# An antibody Fv against CutA, mutation by mutation

The surface this Fv covered on CutA, a divalent-cation tolerance protein from a Gemmatimonadota bacterium, spanned strands, loops and neighbouring helices, with glutamates and an aspartate set among aromatic side chains. All structures and binding outcomes here came from computational prediction, and none was measured in an experiment.

Target sequence: MGDTGAAADATVVDEGAEVVTVLMTAPGAGAAAEVVGQLVEERLVACGNILPGAVSIYRWEGEVHRDDESVVILKTTRRLLSRVLARAEQLHPYDVPELLVHEVADGAGAYLDWVRRECRPGAGA

Starting Fv: VH: QVQLVQSGAEVKKPGSSVKVSCKASGYTYILGYIEWVRQAPGQGLEWMGIINSRNGNTDYNQRFKGRVTITADESTSTAYMELSSLRSEDTAVYYCAREKGRRRYILGLWGQGTLVTVSS VL: DIVMTQTPLSLSVTPGQPASISCRSSQSVLSLGGTNKLHWYLQKPGQSPQLLIYEGTKRFSGVPDRFSGSGSGTDFTLKISRVEAEDVGVYYCMQTFQFPHTFGQGTKLEIK

Backbone model:
């Protein structure tokens, strides 16, 4: 085992600064835009991509449904993740909204840095 | 079809308590959020409180000054509303209601109502 | 508590004519996510309330298109474009913006 993972490696990684994505669905692009807009305004996410035109097939209350929805990809940091999930849930029109976290294995450095800089709630404009 | 079926009418004396049940039945029996609303004879609708059956969290209309207790049993798909220290002005029809569909607090499903009469 | 004020409290309408009911809240019920937390119910004689309009403007499943809702923030209107005999009952607005949830006083609709 010759890698730098030997016990002497003193490199400190700030896991709170890791960029994560949150997958969210909403009952249309308008509702999605209002949730994303408020999260961006509060600086809890750097951005949210809104992808309209999803067809969702699911079972709810014993029935199979087919609905048009929008899919959203939110970009934030691990440090803010619990706040993002709680706040998105508060803002969301659904009782049980889809909010699924995905780790970002790697990305373009300048983009990841931008996400980290923008995710600073309470910093003002 | 999901239905909310409430317990039958009750006649109570002042100072006593009443416990009304609300059972979700049909194909699915998931309770979710259950809200309680009452209506005195000839009067409008009055919100009493809510329970999130998944975690037991409640919120109450403070007008009732702690006399109302709302509980739920997910294993039986039944919610309960208990009103204590009954007064004659508590004579009303008591409804349970829940969402129908995926949107929170949008009461698309109502129980049939339970008449509670408080008299000496 | 958010006070919901309905006008008129009573309404007599000739069949086929329009009806309009106003609901005003003591503070805005527009959520930060941009959804109006205002809903309309009809209670027909001897029945439980039934949902007509949710989130200010959206018709619940099975509600005829002669029912429409409009407004935002503090001022909301329910309209019936052509009143039918089955529309008689008491109409309530309800806010779910904050606890306690609150209803308007109700508007009784009758046929002339």
């Amino acid at each position: 085992m010759g890698d730098t993972g030997a016990a002497a490696d003193a490199t400190v990684v700030d896991e709170g600064a890791e960029v994560v994505t949150v997958l969210m669905t909403a009952p249309g692009a308008g509702a999605a835009a209002e949730v994303v807009g408020q999260l961006v305004e509060e600086r809890l996410v750097a951005c949210g991509n809104i992808l309209p035109g999803a067809v969702s097939i699911y079972r709810w209350e014993g029935e199979v449904h087919r609905d048009d929805e929008s899919v959203v990809i939110l970009k934030t940091t691990r440090r803010l993740l619990s706040r993002v999930l709680a706040r998105a849930e508060q803002l969301h029109p659904y009782d049980v909204p889809e909010l699924l976290v995905h780790e970002v294995a790697d990305g373009a450095g300048a983009y990841l840095d931008w996400v980290r800089r923008e995710c600073r709630p309470g910093a003002g404009a | 079809q999901v239905q909310l079926v409430q317990s039958g009418a009750e006649v109570k004396k002042p100072g006593s308590s009443v416990k009304v049940s609300c059972k979700a039945s049909g194909y699915t029996y998931i309770l979710g959020y259950i809200e309680w609303v009452r209506q005195a004879p000839g009067q409008g609708l009055e919100w009493m409180g809510i329970i999130n059956s998944r975690n037991g969290n409640t919120d109450y209309n403070q007008r009732f000054k702690g006399r109302v207790t709302i509980t739920a049993d997910e294993s039986t798909s039944t919610a309960y509303m208990e009103l204590s220290s009954l007064r004659s002005e508590d004579t009303a029809v008591y409804y349970c209601a829940r969402e129908k569909g995926r949107r929170r607090y949008i009461l698309g499903l109502w129980g049939q109502g339970t008449l509670v009469t408080v008299s000496s | 508590d958010i006070v919901m004020t309905q006008t008129p409290l009573s309404l007599s309408v000739t069949p086929g004519q329009p009806a309009s009911i106003s609901c005003r809240s003591s503070q805005s019920v527009l959520s930060l996510g941009g959804t109006n937390k205002l809903h309309w119910y009809l209670q027909k004689p001897g029945q439980s309330p039934q949902l007509l309009i949710y989130e200010g403007t959206k018709r619940f499943s099975g509600v005829p298109d002669r029912f429409s809702g409009s407004g935002s923030g503090t001022d909301f209107t329910l309209k019936i474009s052509r009143v039918e005999a089955e529309d008689v009952g008491v109409y309530y607005c309800m806010q779910t913006f904050q606890f306690p949830h609150t209803f308007g006083q109700g508007t009784k609709l009758e046929i002339k």

Binder residues carry H: for the heavy chain or L: for the light chain, and residues without a prefix belong to the target. Numbering runs sequentially along each chain.

## The heavy-chain loops

Step 1 was H:p.Thr28Leu, at a CDR-H1 threonine that rested against Glu61. The mutation was predicted to be beneficial and gave the new running best. Leucine kept that contact, while H:Val2 reached Glu61, H:Tyr29 met Trp60 and H:Ile30 met Val96. H:Arg54 lost its salt bridge to Asp95. The larger nonpolar side chain may have encouraged a closer fit along the loop.

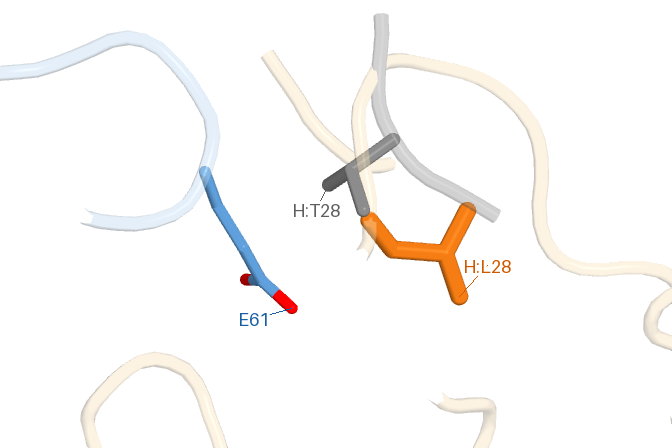
H:p.Thr28Leu beside Glu61, with the old binder laid onto the new pose, the old side chain gray, the new one orange and the target blue. Throughout, dashed lines are the polar contacts of just the one model drawn; the description keeps to bonds found in a majority of the models.

Step 2 combined H:p.Tyr29Ser/H:p.Lys100Glu/H:p.Arg104Lys. The tyrosine had leaned on Trp60, and the lysine had grazed Trp60 and Glu61. H:Arg104, in CDR-H3, had paired with Asp95 and hydrogen-bonded to the backbone of Glu89, Gln90, His92, Pro93 and Tyr94. The set was predicted to be neutral and was not kept. Positions 29 and 100 had no lasting contact, and H:Lys104 retained the backbone bonds except to Tyr94, while H:Arg54 took over the Asp95 salt bridge. Gains and losses may have cancelled.

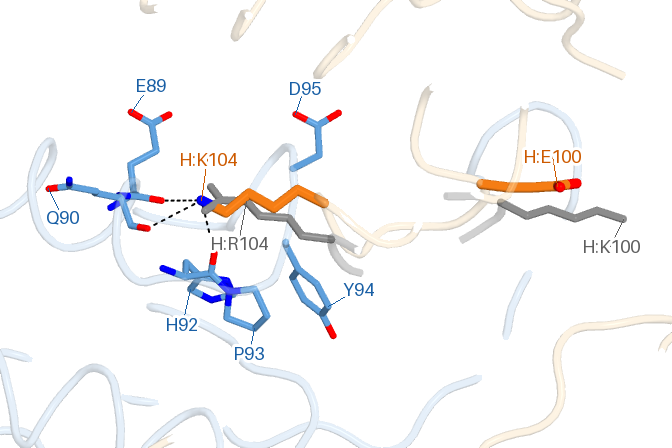
H:p.Arg104Lys/H:p.Lys100Glu with Glu89, Gln90 and His92 through Asp95.

Step 3, H:p.Leu31Lys, replaced a leucine that had no consistent contact with CutA. It was expected to hurt and was dropped. Lysine found no partner either, and although some contacts appeared elsewhere, those gained in step 1 disappeared. An indirect effect on CDR-H1 seemed plausible.

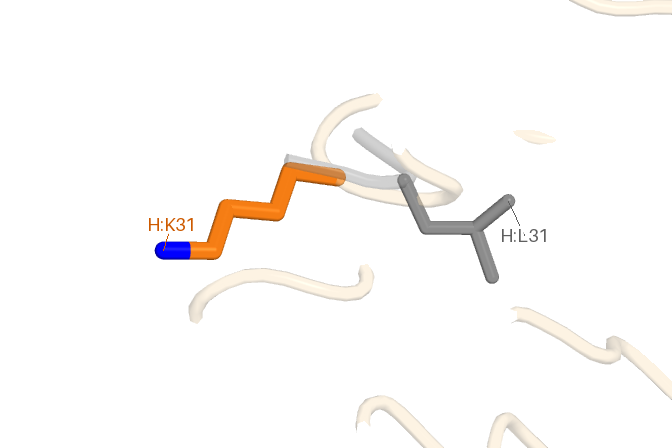
H:p.Leu31Lys, with the old binder laid onto the new pose.

In step 4, H:p.Tyr29Ser/H:p.Glu99Ser/H:p.Arg104Lys changed the tyrosine on Trp60, a glutamate near the like-charged Asp95, and the backbone-binding arginine. Predicted binding stayed about level, so the running best stood. Neither serine held a contact, while the lysine kept most of the backbone bonds and lay against Pro93. Any relief of repulsion may have been offset by lost CDR-H1 packing.

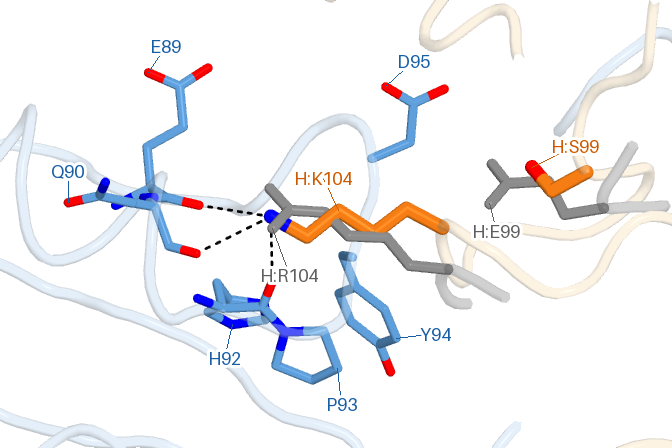
H:p.Arg104Lys/H:p.Glu99Ser with Glu89, Gln90 and His92 through Asp95.

## CDR-H3 and the surrounding loops

Step 5 was H:p.Ile30Leu/H:p.Arg102Ser/L:p.Gly33Pro. The isoleucine had touched Val96, and the glycine had skimmed Gly30, Ala31 and Glu34. H:Arg102 had lain against Tyr58, Trp60 and Tyr94, with a salt bridge to Glu69 and a main-chain hydrogen bond to Asp95. The combination was predicted to weaken binding severely and was discarded. The Fv could no longer be placed reliably. Losing the arginine was a likely cause, though this step did not isolate it.

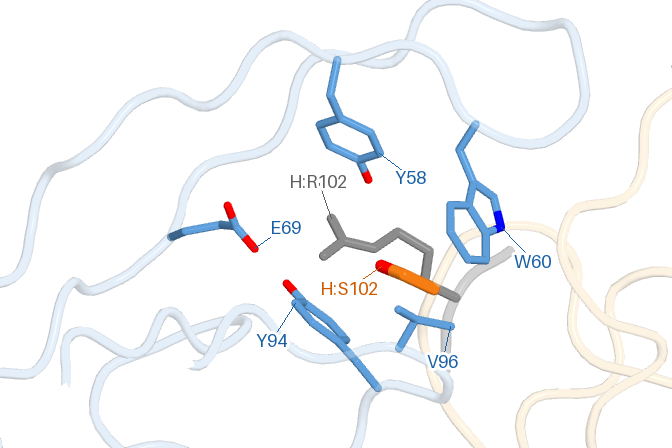
H:p.Arg102Ser with Tyr58, Trp60, Glu69, Tyr94 and Val96.

Step 6, H:p.Ile30Leu/H:p.Lys100Val/H:p.Arg102Ile, replaced the same isoleucine and arginine, plus the lysine that brushed Trp60 and Glu61. It was expected to hurt badly and was also discarded. Again no dependable complex emerged, hinting that hydrophobic bulk could not stand in for arginine.

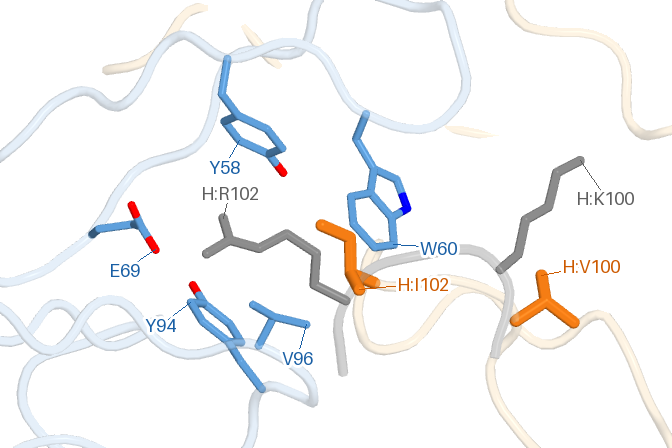
H:p.Arg102Ile/H:p.Lys100Val with Tyr58, Trp60, Glu69 and Tyr94.

Step 7 brought H:p.Ile30Met/H:p.Tyr33Pro/H:p.Arg104His, at residues that had contacted Val96, Asp95 and the backbone around His92, respectively. Predicted to be strongly deleterious, it was not carried forward. The placement was too uncertain to read contacts from. Proline might have distorted CDR-H1, or histidine might have lacked the necessary reach.

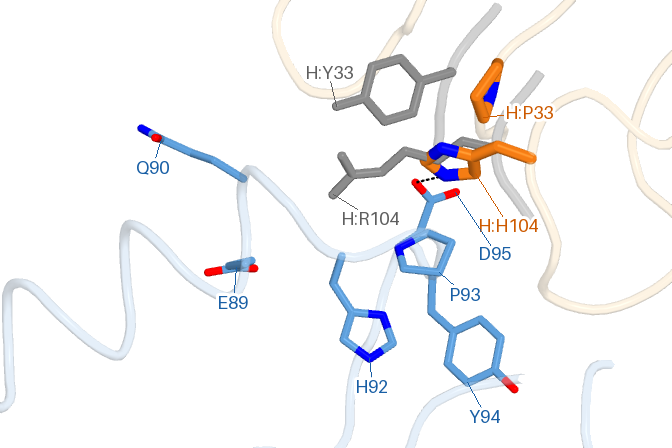
H:p.Arg104His/H:p.Tyr33Pro with Glu89, Gln90 and His92 through Asp95.

Step 8 was H:p.Tyr27Asn/H:p.Ile30Thr/L:p.Ser31Tyr. The tyrosine had covered Glu61 and Gly62, the isoleucine had touched Val96, and the serine had hydrogen-bonded to Glu34. Together the mutations were predicted to boost binding, and all joined the running best. H:Asn27 kept the same partners, and H:Thr30 only grazed Glu61. L:Tyr31 bonded to the Leu91 backbone, while L:Leu32 and L:Thr35 engaged Glu34. The Asp95 salt bridge passed from H:Arg104 to H:Arg54. Broader CDR-L1 contact could explain the gain, but no single mutation could be credited.

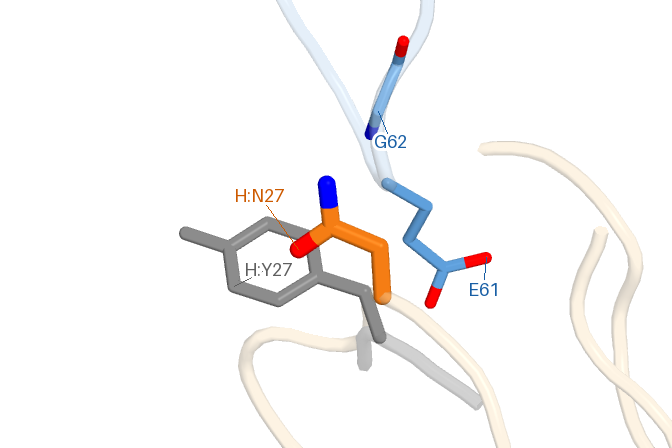
H:p.Tyr27Asn beside Glu61 and Gly62.

Step 9 made H:p.Arg102Ile alone, replacing the arginine that linked the aromatic cluster to Glu69. Binding was predicted to diminish sharply, and the arginine stayed. With no trustworthy binding geometry left, this single change appeared sufficient to produce a loss like that of step 6.

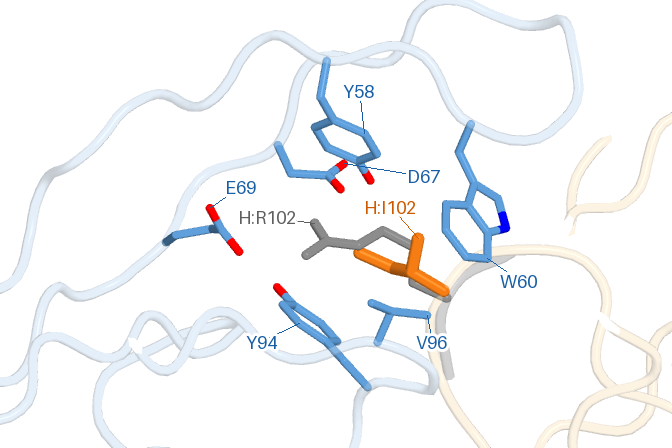
H:p.Arg102Ile with Tyr58, Trp60, Asp67, Glu69 and Tyr94.

Step 10 made H:p.Arg104Lys alone. The arginine still bonded to the backbone of Glu89, Gln90 and His92 through Tyr94, but no longer paired with Asp95. The swap was predicted to strengthen binding and entered the running best. Lysine gave up the Tyr94 bond, kept the others and nestled against Pro93, Tyr94 and Asp95. Its compact ammonium group probably suited the carbonyls exposed at the end of the helix. In steps 2 and 4, the accompanying mutations or the earlier background may have hidden this benefit.

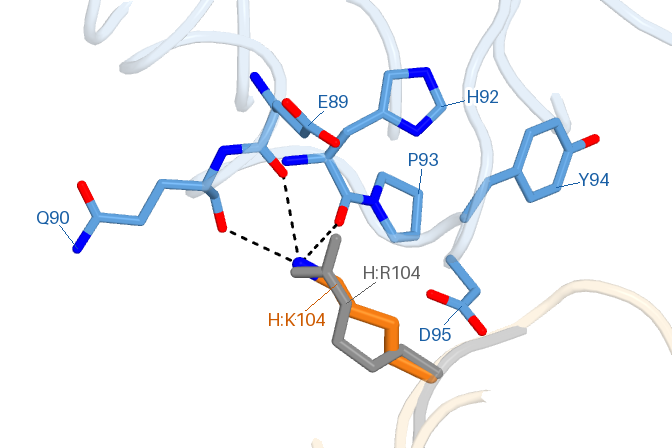
H:p.Arg104Lys with Glu89, Gln90 and His92 through Asp95.

Step 11 repeated H:p.Arg102Ile on this new background, where the arginine had the same partners. Once more it was predicted to be highly deleterious and was rejected. This time the contacts were readable: isoleucine preserved the aromatic packing and the Asp95 main-chain bond, but could not pair with Glu69. Light-chain contacts to Leu91 and Gln38 also went. The position therefore seemed to need charge and reach as well as packing.

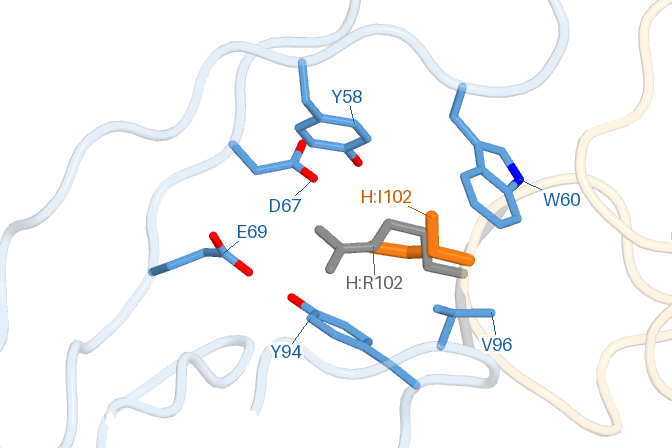
H:p.Arg102Ile among Tyr58, Trp60, Glu69, Tyr94 and Val96.

## The flanks at CDR-H1 and CDR-L1

Step 12, H:p.Asn27Tyr, restored tyrosine where asparagine lay over Glu61 and Gly62. The predicted effect was neutral, and asparagine remained. Tyrosine touched the same residues, and H:Tyr29 picked up Val96. This suggested that the gain in step 8 owed more to the other two mutations.

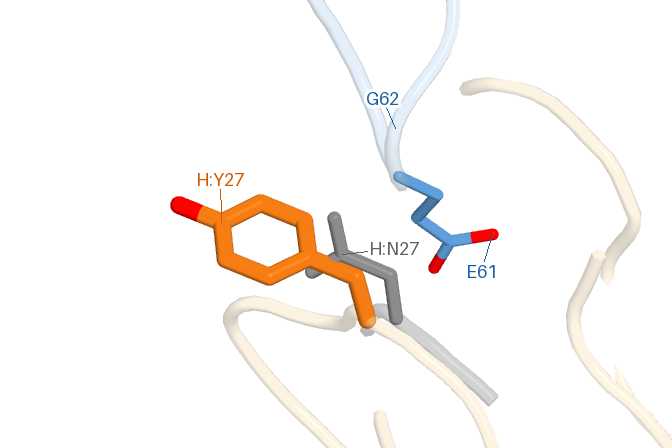
H:p.Asn27Tyr beside Glu61 and Gly62.

Step 13 was L:p.Leu32His, at a leucine resting on the helical residues Glu34 and Gln38. It was predicted to weaken binding and was set aside. Histidine hydrogen-bonded to Gln38 and L:Lys37 paired with Glu34, but L:Tyr31 traded its Leu91 bond for contact with Glu34. The new polar interactions apparently did not repay the lost packing and backbone bond.

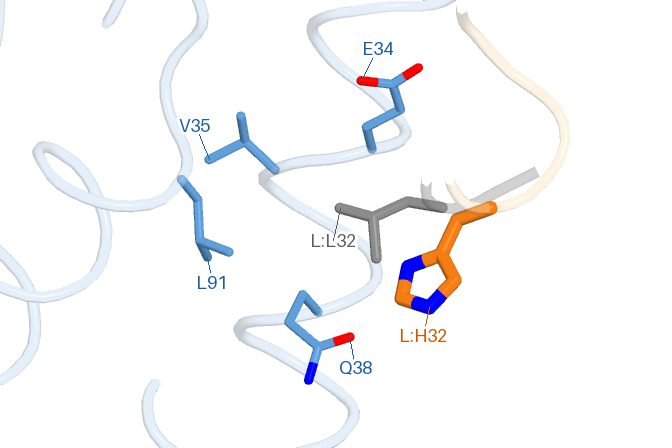
L:p.Leu32His with Glu34, Val35, Gln38 and Leu91.

Step 14 combined H:p.Tyr29Ser/H:p.Glu99Ala/L:p.Thr35Asp. The tyrosine had contacted Trp60 and Glu61, the glutamate had sat against Asp95, and the threonine had bonded to Glu34 through both backbone and side chain. The set was expected to hurt greatly and was not kept. Serine and alanine made no stable contact, aspartate scarcely reached Glu34, and H:Val2 and H:Asn27 lost their packing. Because changes at heavy-chain positions 29 and 99 had been tolerated in step 4, repulsion between L:Asp35 and Glu34 was the leading suspect, though unproven.

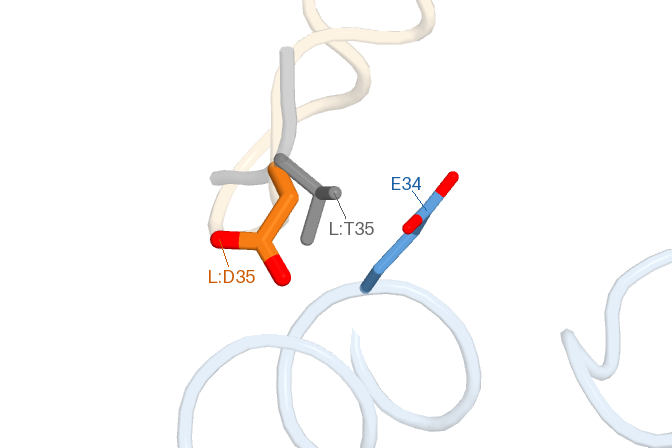
L:p.Thr35Asp beside Glu34.

Step 15 was H:p.Asn27Tyr/H:p.Gly32His/L:p.Tyr31Phe. Beforehand, the asparagine touched Glu61 and Gly62, the glycine just reached Asp95, and the tyrosine bonded to Leu91. The variant was predicted to be deleterious, leaving the running best unchanged. Position 27 kept its partners, and histidine met Trp60 and bonded to Asp95, but H:Leu28, H:Tyr29 and H:Lys104 each lost some packing. Phenylalanine touched Leu91 without a hydrogen bond. Either crowding by histidine or the missing hydroxyl could have been responsible.

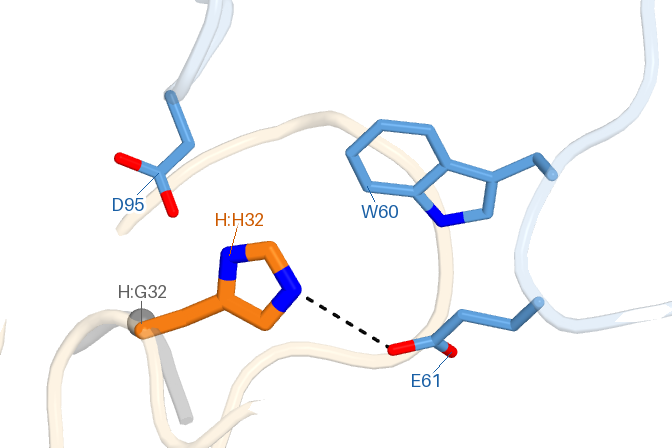
H:p.Gly32His with Trp60, Glu61 and Asp95.

Step 16, H:p.Asn27Tyr/H:p.Leu28Thr/L:p.Leu32Lys, altered the heavy-chain neighbours lying on Glu61 and the leucine on Glu34 and Gln38. It was predicted to diminish binding and was dropped. Tyrosine held the contacts at position 27, but threonine and lysine only brushed their partners, and L:Tyr31 lost its Leu91 bond. This agreed with steps 1 and 13, where leucine seemed the better fit at each site.

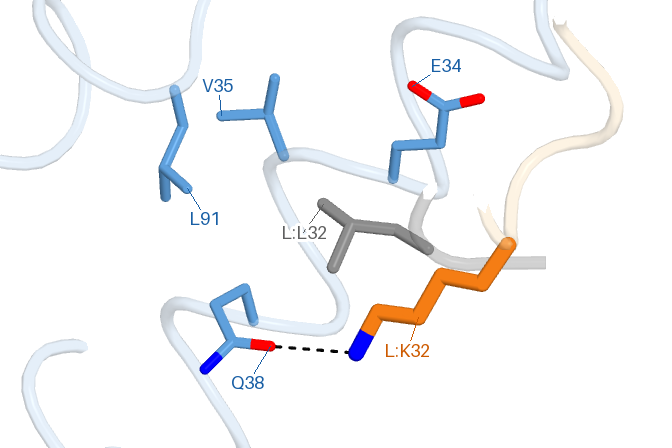
L:p.Leu32Lys with Glu34, Val35, Gln38 and Leu91.

Step 17 was H:p.Tyr33His, at a ring that lay against Asp95. The mutation was expected to hurt, so tyrosine stayed. Histidine hydrogen-bonded to Asp95, and H:Tyr29 gained a bond to the Arg59 backbone. These contacts did not readily explain the decline.

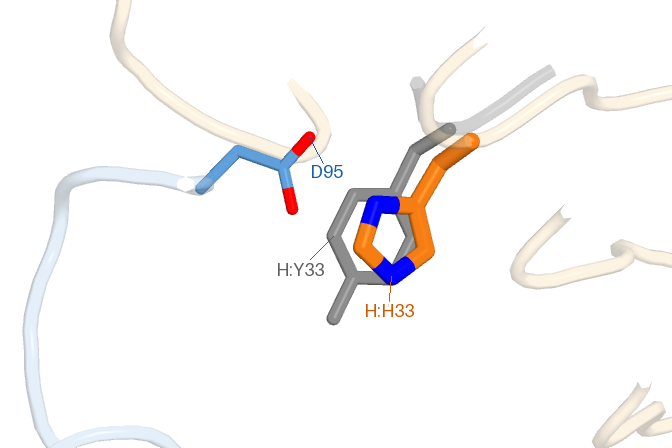
H:p.Tyr33His beside Asp95.

## The whole interface

The best design overall came from step 10 and carried H:p.Tyr27Asn/H:p.Thr28Leu/H:p.Ile30Thr/H:p.Arg104Lys/L:p.Ser31Tyr. It was predicted to bind far better than the start, with moderate confidence in the modelled interface.

Final Fv: VH: QVQLVQSGAEVKKPGSSVKVSCKASGNLYTLGYIEWVRQAPGQGLEWMGIINSRNGNTDYNQRFKGRVTITADESTSTAYMELSSLRSEDTAVYYCAREKGRRKYILGLWGQGTLVTVSS VL: DIVMTQTPLSLSVTPGQPASISCRSSQSVLYLGGTNKLHWYLQKPGQSPQLLIYEGTKRFSGVPDRFSGSGSGTDFTLKISRVEAEDVGVYYCMQTFQFPHTFGQGTKLEIK

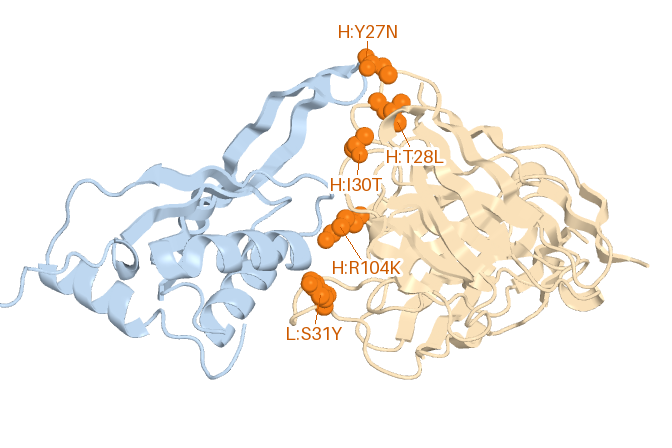
The final complex, with CutA pale blue, the Fv pale orange and side chains that differ from the start as orange spheres.

Above all, the predictions favored well-placed positive charges in CDR-H3: H:Arg102 reaching across Tyr58, Trp60 and Tyr94 to Glu69, and H:Lys104 meeting the backbone of Glu89, Gln90 and His92. Around them they favored packing from H:Leu28 on Glu61, H:Tyr33 on Asp95 and L:Leu32 on Glu34 and Gln38. Hydroxyl groups at L:Tyr31 and L:Thr35 looked useful, although that evidence came only from combined mutations. Heavy-chain position 27 accepted either asparagine or tyrosine.

The predictions argued most clearly against removing H:Arg102, and more tentatively against placing an acid beside Glu34. They also discouraged trading leucine or tyrosine on the flanks for lysine or histidine: even on this acidic surface, an extra positive charge or hydrogen bond did not by itself improve predicted binding.